Mutating a minibinder against a COQ10 START domain protein

The target is a coenzyme Q-binding protein containing a COQ10 START domain.

Target sequence: MRPVEYRFSTIWRIDAPVQDVWAAIQDSARWPEWWHNVERVDQLDAGSDQGVGAVQRYTWKGWLPYRLVFDMRVTRVEPLVALEGEATGDVEGAGRWSFSTGGHNLTVVRYDWCVRTNRTWMNALAPLLRPVFQWNHDAVMREGGAALARRLACASS

Starting binder, 67 residues: GKLMKLKVKSRSYLNPDGSTNIAIYVTLPPVDAEDDDDEVKEFFSNIDTSGYTFLEEEEEEEIVEVQ

A model of the two together, with the target as the first chain:
Amino acid sequence: MRPVEYRFSTIWRIDAPVQDVWAAIQDSARWPEWWHNVERVDQLDAGSDQGVGAVQRYTWKGWLPYRLVFDMRVTRVEPLVALEGEATGDVEGAGRWSFSTGGHNLTVVRYDWCVRTNRTWMNALAPLLRPVFQWNHDAVMREGGAALARRLACASS
Amino acid sequence: GKLMKLKVKSRSYLNPDGSTNIAIYVTLPPVDAEDDDDEVKEFFSNIDTSGYTFLEEEEEEEIVEVQ
Repeated sequence: MRPVEYRFSTIWRIDAPVQDVWAAIQDSARWPEWWHNVERVDQLDAGSDQGVGAVQRYTWKGWLPYRLVFDMRVTRVEPLVALEGEATGDVEGAGRWSFSTGGHNLTVVRYDWCVRTNRTWMNALAPLLRPVFQWNHDAVMREGGAALARRLACASS
Repeated sequence: GKLMKLKVKSRSYLNPDGSTNIAIYVTLPPVDAEDDDDEVKEFFSNIDTSGYTFLEEEEEEEIVEVQ
């Protein structure tokens, strides 16, 4: 069975300053506090002063009854502009967060996620269930955008 | 705290290569503020969807307390 590849692009438009959006996304250890589909984040390596080389282990649980566990290695940090990482584990591939401002209190975030799954059952069922897995990803990202906006409205701490 | 209206509107699309794109507009006006439908329409219209297949549109609102 060949691994199935997925490519996702998500755009969030959030009424918040780019500094606040950047800080919330960069601090992935606290994602479970507001993005409840992120069940757990464990820091395995702190990396450099700016975070390049940091490794975090993520446990994701969407609306379907399974978990994905994978490690993200931070490969690029460009403050207020971009965060990039490489995934290994239940999925393998790469992700990139991109940030831009549409004004003093408006942030546009783009997340590009290109991965293949290493779960045998997902690869076996993909001919039938690919749209369901895609829907599940989109639902997680929709909740993430809403939850981030809620958290930032309550002021960053 | 002040009560604010969290409005979330999203559209998802299927790319020609079978990948997905989702665009999410999130705004937090005061609960008594008038709706800015023109801004929402402009945001979605500026996303290039030529060649994409529309999948789903969703809208949610909730009242939140802001510190």

The site spans a target strand, R7 to I14, and a helical surface between R130 and C154. All structures and outcomes here are computed predictions, untested by experiment. Each trial mutates the best design so far and is compared with it.

Problem 1. What happens to binding when the binder carries F to H at position 43 and E to D at position 62?

Solution. It is predicted to deteriorate sharply, with no reliable bound arrangement. The binder's helical F43 lay against target I11 and R13, and E62 formed a salt bridge with target R150. Histidine is more polar and aspartate shorter, so either contact may suffer. The starting design stays.

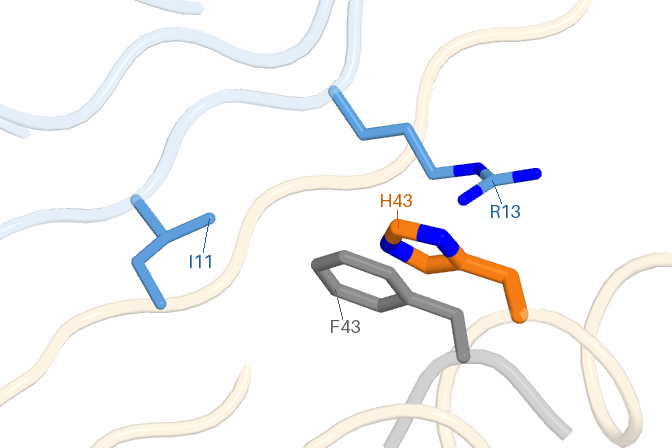
F to H at position 43 near target I11 and R13, with the old side chain gray, the new orange and target residues blue. Dashes in these pictures mark polar contacts in a single prediction; only those that persist from model to model count as bonds in the text.

Problem 2. Say we engineer A to R at position 23 and V to Q at position 66. Gain, loss or no real change?

Solution. A large predicted loss, with no dependable placement. Binder A23 only grazed target I11, and V66 rested on target A153. Polar replacements may suit these nonpolar neighbors poorly, and both are dropped.

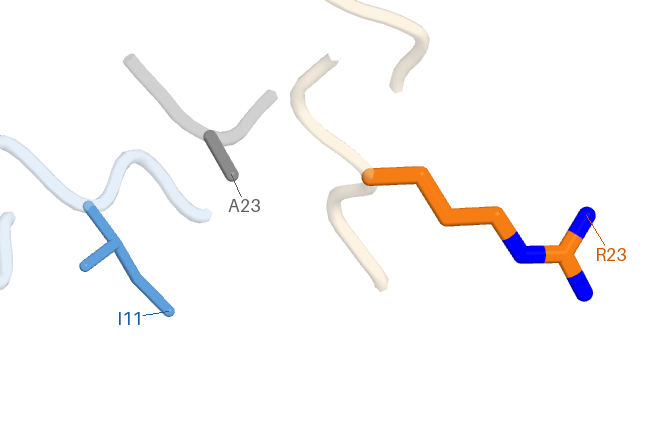
A to R at position 23, overlaid on the earlier pose, near target I11.

Problem 3. Would the binder bind better or worse after D to N at position 17 and E to L at position 58?

Solution. Much better, by prediction, and both mutations carry forward. The binder's loop residue 17 and strand residue 58 give up salt bridges with target R7 and R142, respectively, but still lean on them. Leucine may suit the hydrocarbon stem of R142, though neither mutation is tested alone.

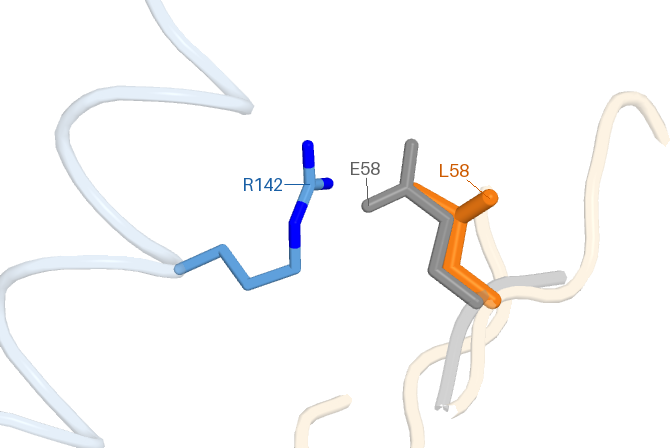
E to L at position 58 beside target R142.

Problem 4. Do Y to E at position 25 and V to Y at position 66 tend to improve or spoil binding?

Solution. They are predicted to spoil it badly, and are discarded. Binder Y25 lay against target R13. E25 instead takes the backbone hydrogen bonds to target I11 and R13 that I24 held, suggesting that the binder's central strand slips by one residue. Position 66 moves from target A153 to C154.

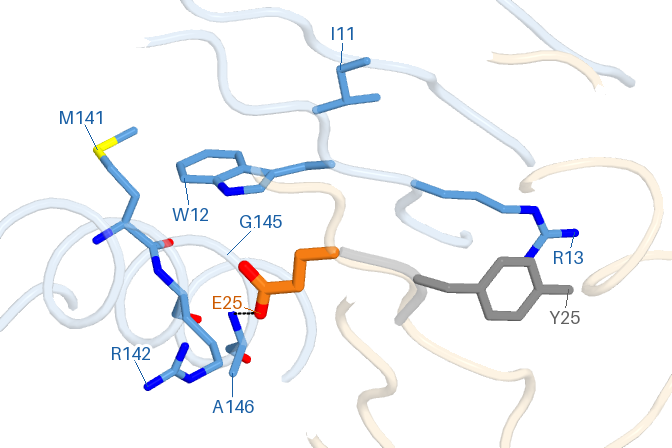
Y to E at position 25 among target I11, W12, R13 and R142.

Problem 5. Pick the word for binding with L to F at position 6 and I to N at position 24: stronger or weaker?

Solution. Far weaker in the prediction, with no credible complex, so neither stays. Binder I24 bonded to the target strand and nestled against target W12 and R142, a pocket that polar asparagine probably fills poorly. Binder L6 only brushed the helix, where a ring might also fit badly.

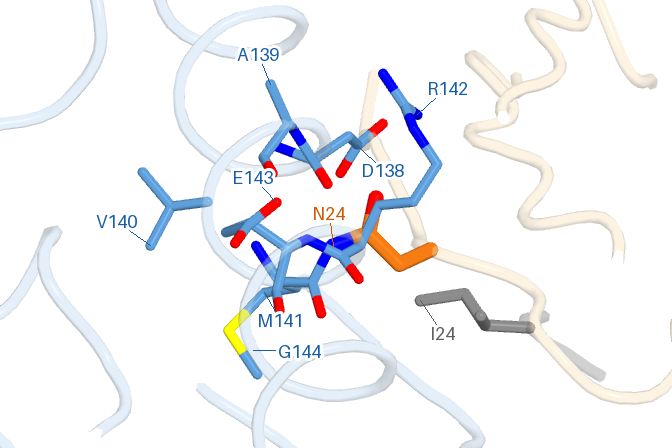
I to N at position 24, overlaid on the earlier pose, near target D138, M141 and R142.

Problem 6. Should I worry about Y to W at position 25 and L to E at position 28?

Solution. Yes, binding is predicted to worsen greatly, and the binder finds no convincing position. Its Y25 covered target R13, and its loop residue L28 met target A153. A larger ring or a charge beside alanine could be responsible. Neither is kept.

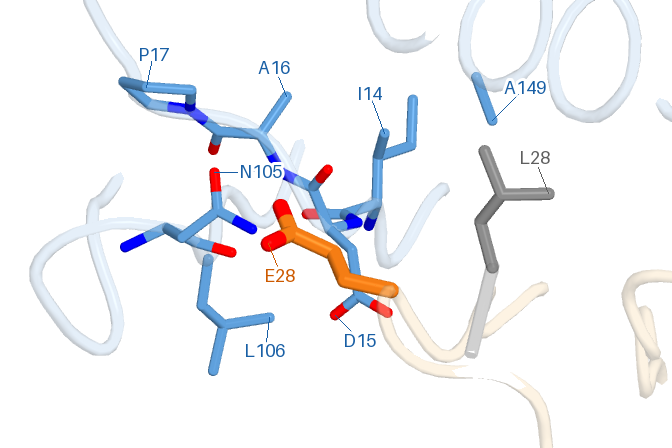
L to E at position 28, overlaid on the earlier pose, near target D15, L106 and A149.

Problem 7. What happens to binding with S to T at position 10 and E to D at position 39?

Solution. It is predicted to deteriorate severely, leaving no trustworthy complex, so both are dropped. Binder S10 touched target R142, and E39 formed a salt bridge with target R13. These contacts do not readily explain so large an effect from conservative changes.

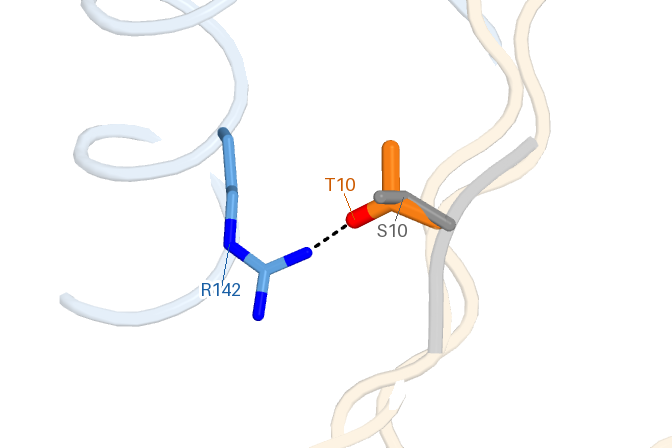
S to T at position 10 beside target R142.

Problem 8. Say we introduce N to M at position 21 and L to I at position 28. Gain, loss or no real change?

Solution. A predicted gain, and both join the best design so far. Binder position 21 still meets target S9, and position 28 still meets target A153. Methionine and isoleucine may simply fit better, but the contacts reveal no clear cause, and binder S19 and T20 even lose hydrogen bonds.

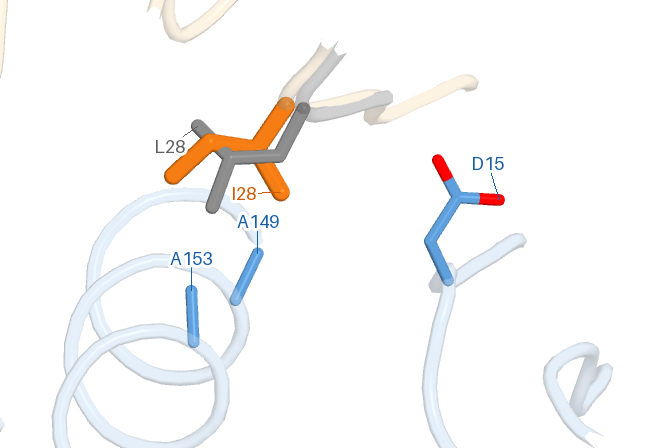
L to I at position 28 near target D15, A149 and A153.

Problem 9. Would binding be better or worse after S to D at position 19 and E to D at position 60?

Solution. Neither, it should be similar, and the pair is not adopted. Binder position 19 draws closer to target R7. D60 preserves the salt bridge with target R142 while losing glutamate's packing, so side chain length seems negotiable here.

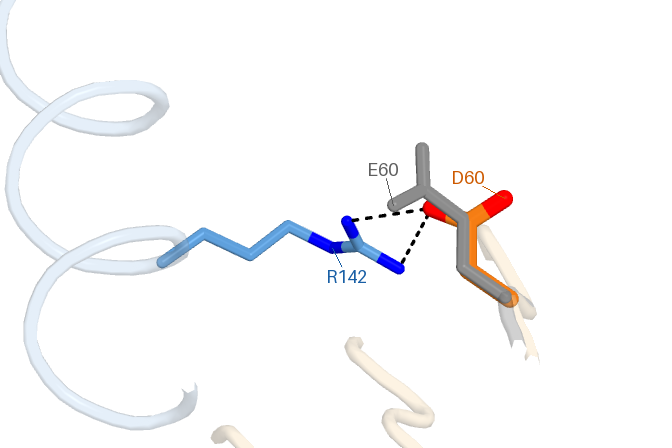
E to D at position 60 beside target R142.

Problem 10. Do I to M at position 22 and F to I at position 43 improve or spoil binding?

Solution. They spoil predicted binding substantially, and neither stays. Binder M22 keeps its backbone bonds, but its side chain leaves target T10 for M141 and R142. I43 retains target R13 but loses I11. Both positions remain hydrophobic, which suggests that shape matters too.

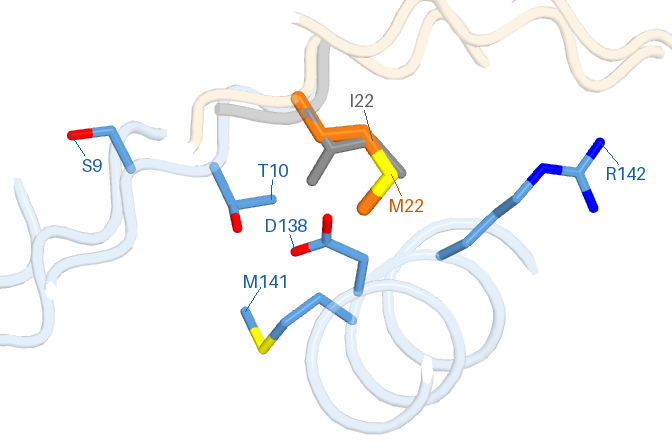
I to M at position 22 among target T10, D138, M141 and R142.

Problem 11. With E to D at position 39 and Q to N at position 67, is binding stronger or weaker?

Solution. Predicted to be about equal, so the design stands. Binder D39 keeps the salt bridge with target R13, and N67 keeps a backbone hydrogen bond to target S157. This casts suspicion on threonine 10 in trial 7, although the background differs.

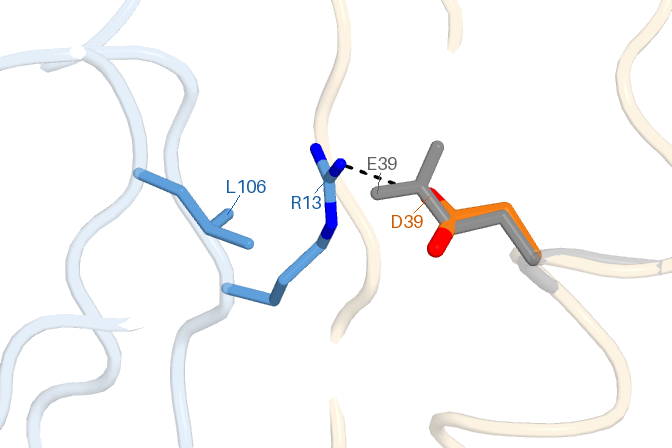
E to D at position 39 near target R13 and L106.

Problem 12. Should I worry about S to E at position 19 and E to T at position 60?

Solution. No, predicted binding hardly moves, and neither is retained. Binder E19 gains a salt bridge with target R7, while position 60 exchanges its bridge with target R142 for a hydrogen bond. The effects may cancel, or both may be small.

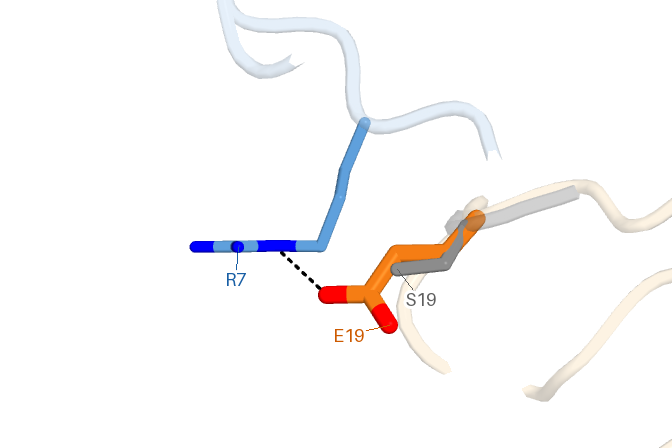
S to E at position 19 beside target R7.

Problem 13. What happens to binding with S to R at position 12 and V to M at position 64?

Solution. It probably stays level in the model, so the design is unchanged. Where serine scarcely reached the target, binder R12 meets target W135 and forms a salt bridge with D138. M64 rests on target R150 as valine did. Added contacts need not bring a predicted gain.

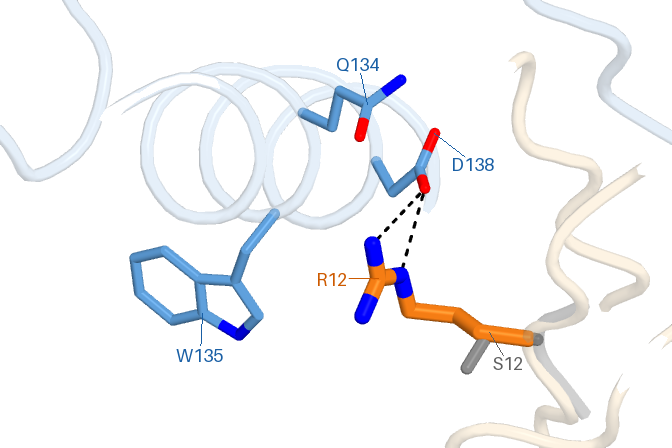
S to R at position 12 near target Q134, W135 and D138.

Problem 14. Say we make V to R at position 26 and E to K at position 62. Gain, loss or no real change?

Solution. A large predicted loss, and both are discarded. Binder position 26 leaves target A149 for G145 and A146, perhaps because arginine is too long for valine's niche. K62 replaces the salt bridge to target R150 with a nearby like charge, which probably repels.

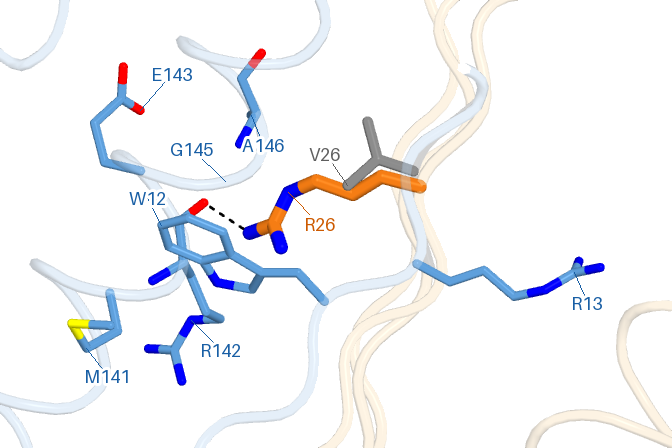
V to R at position 26 near target R13, G145 and A146.

Problem 15. Would binding be better or worse after L to Q at position 6 and T to M at position 27?

Solution. Worse, by prediction, so neither carries forward. Binder Q6 keeps leucine's contacts with target A146 and R150 and adds hydrogen bonds, while position 27 remains peripheral. Binder L58 and E60 stop packing against target R142, which may outweigh those bonds.

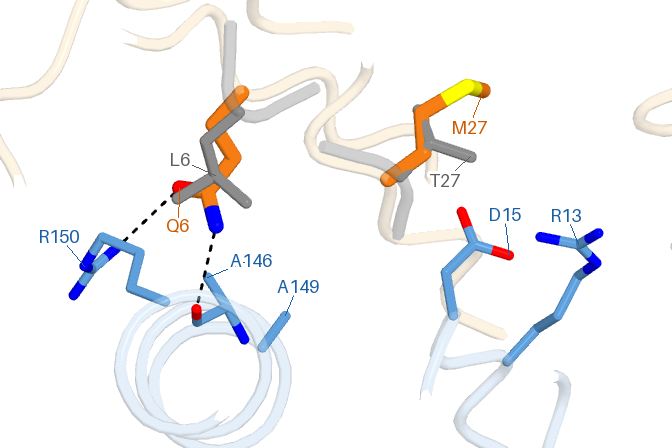
L to Q at position 6 and T to M at position 27, with target D15, A146 and R150.

Problem 16. Do L to G at position 6 and E to P at position 65 improve or spoil binding?

Solution. They are predicted to spoil it severely, and are dropped. Binder G6 has no side chain to cover target A146 and R150. Position 65 still only skims target C154, but proline, like glycine, can unsettle a strand.

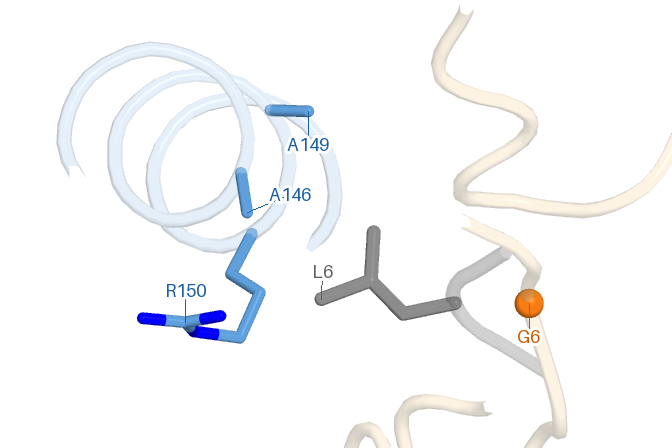
L to G at position 6 near target A146, A149 and R150.

The overall best comes from trial 8, carries N17, M21, I28 and L58, and is predicted to bind far better than the start.

Final sequence: GKLMKLKVKSRSYLNPNGSTMIAIYVTIPPVDAEDDDDEVKEFFSNIDTSGYTFLEELEEEEIVEVQ

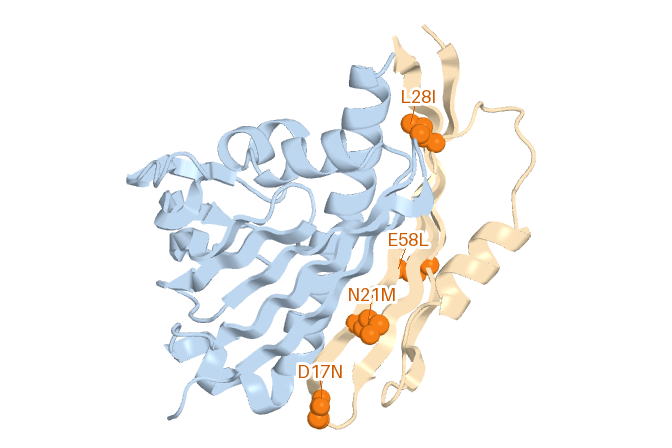
The final complex, with the target pale blue, the binder pale orange and side chains differing from the start as orange spheres.

The predictions favor a binder strand whose positions 20, 22, 24 and 26 pair by backbone with target R7, S9, I11 and R13. Branched hydrophobic residues suit this core: I22 against target T10, I24 against W12 and V26 against A149. Binder Y25 and F43 cover target R13, with an acid at 39 alongside.

Along the target helix, the predictions favor L6 near A146, I28 and V66 on A153, small S10 and nonpolar L58 at R142, and E62 opposite R150. Binder positions 12, 19, 60, 64 and 67 appear tolerant. Because mutations came in pairs, individual preferences remain inferences, but the predictions argue against polar or reshaped core side chains, positive charge facing R150, and glycine or proline in the flanking strands.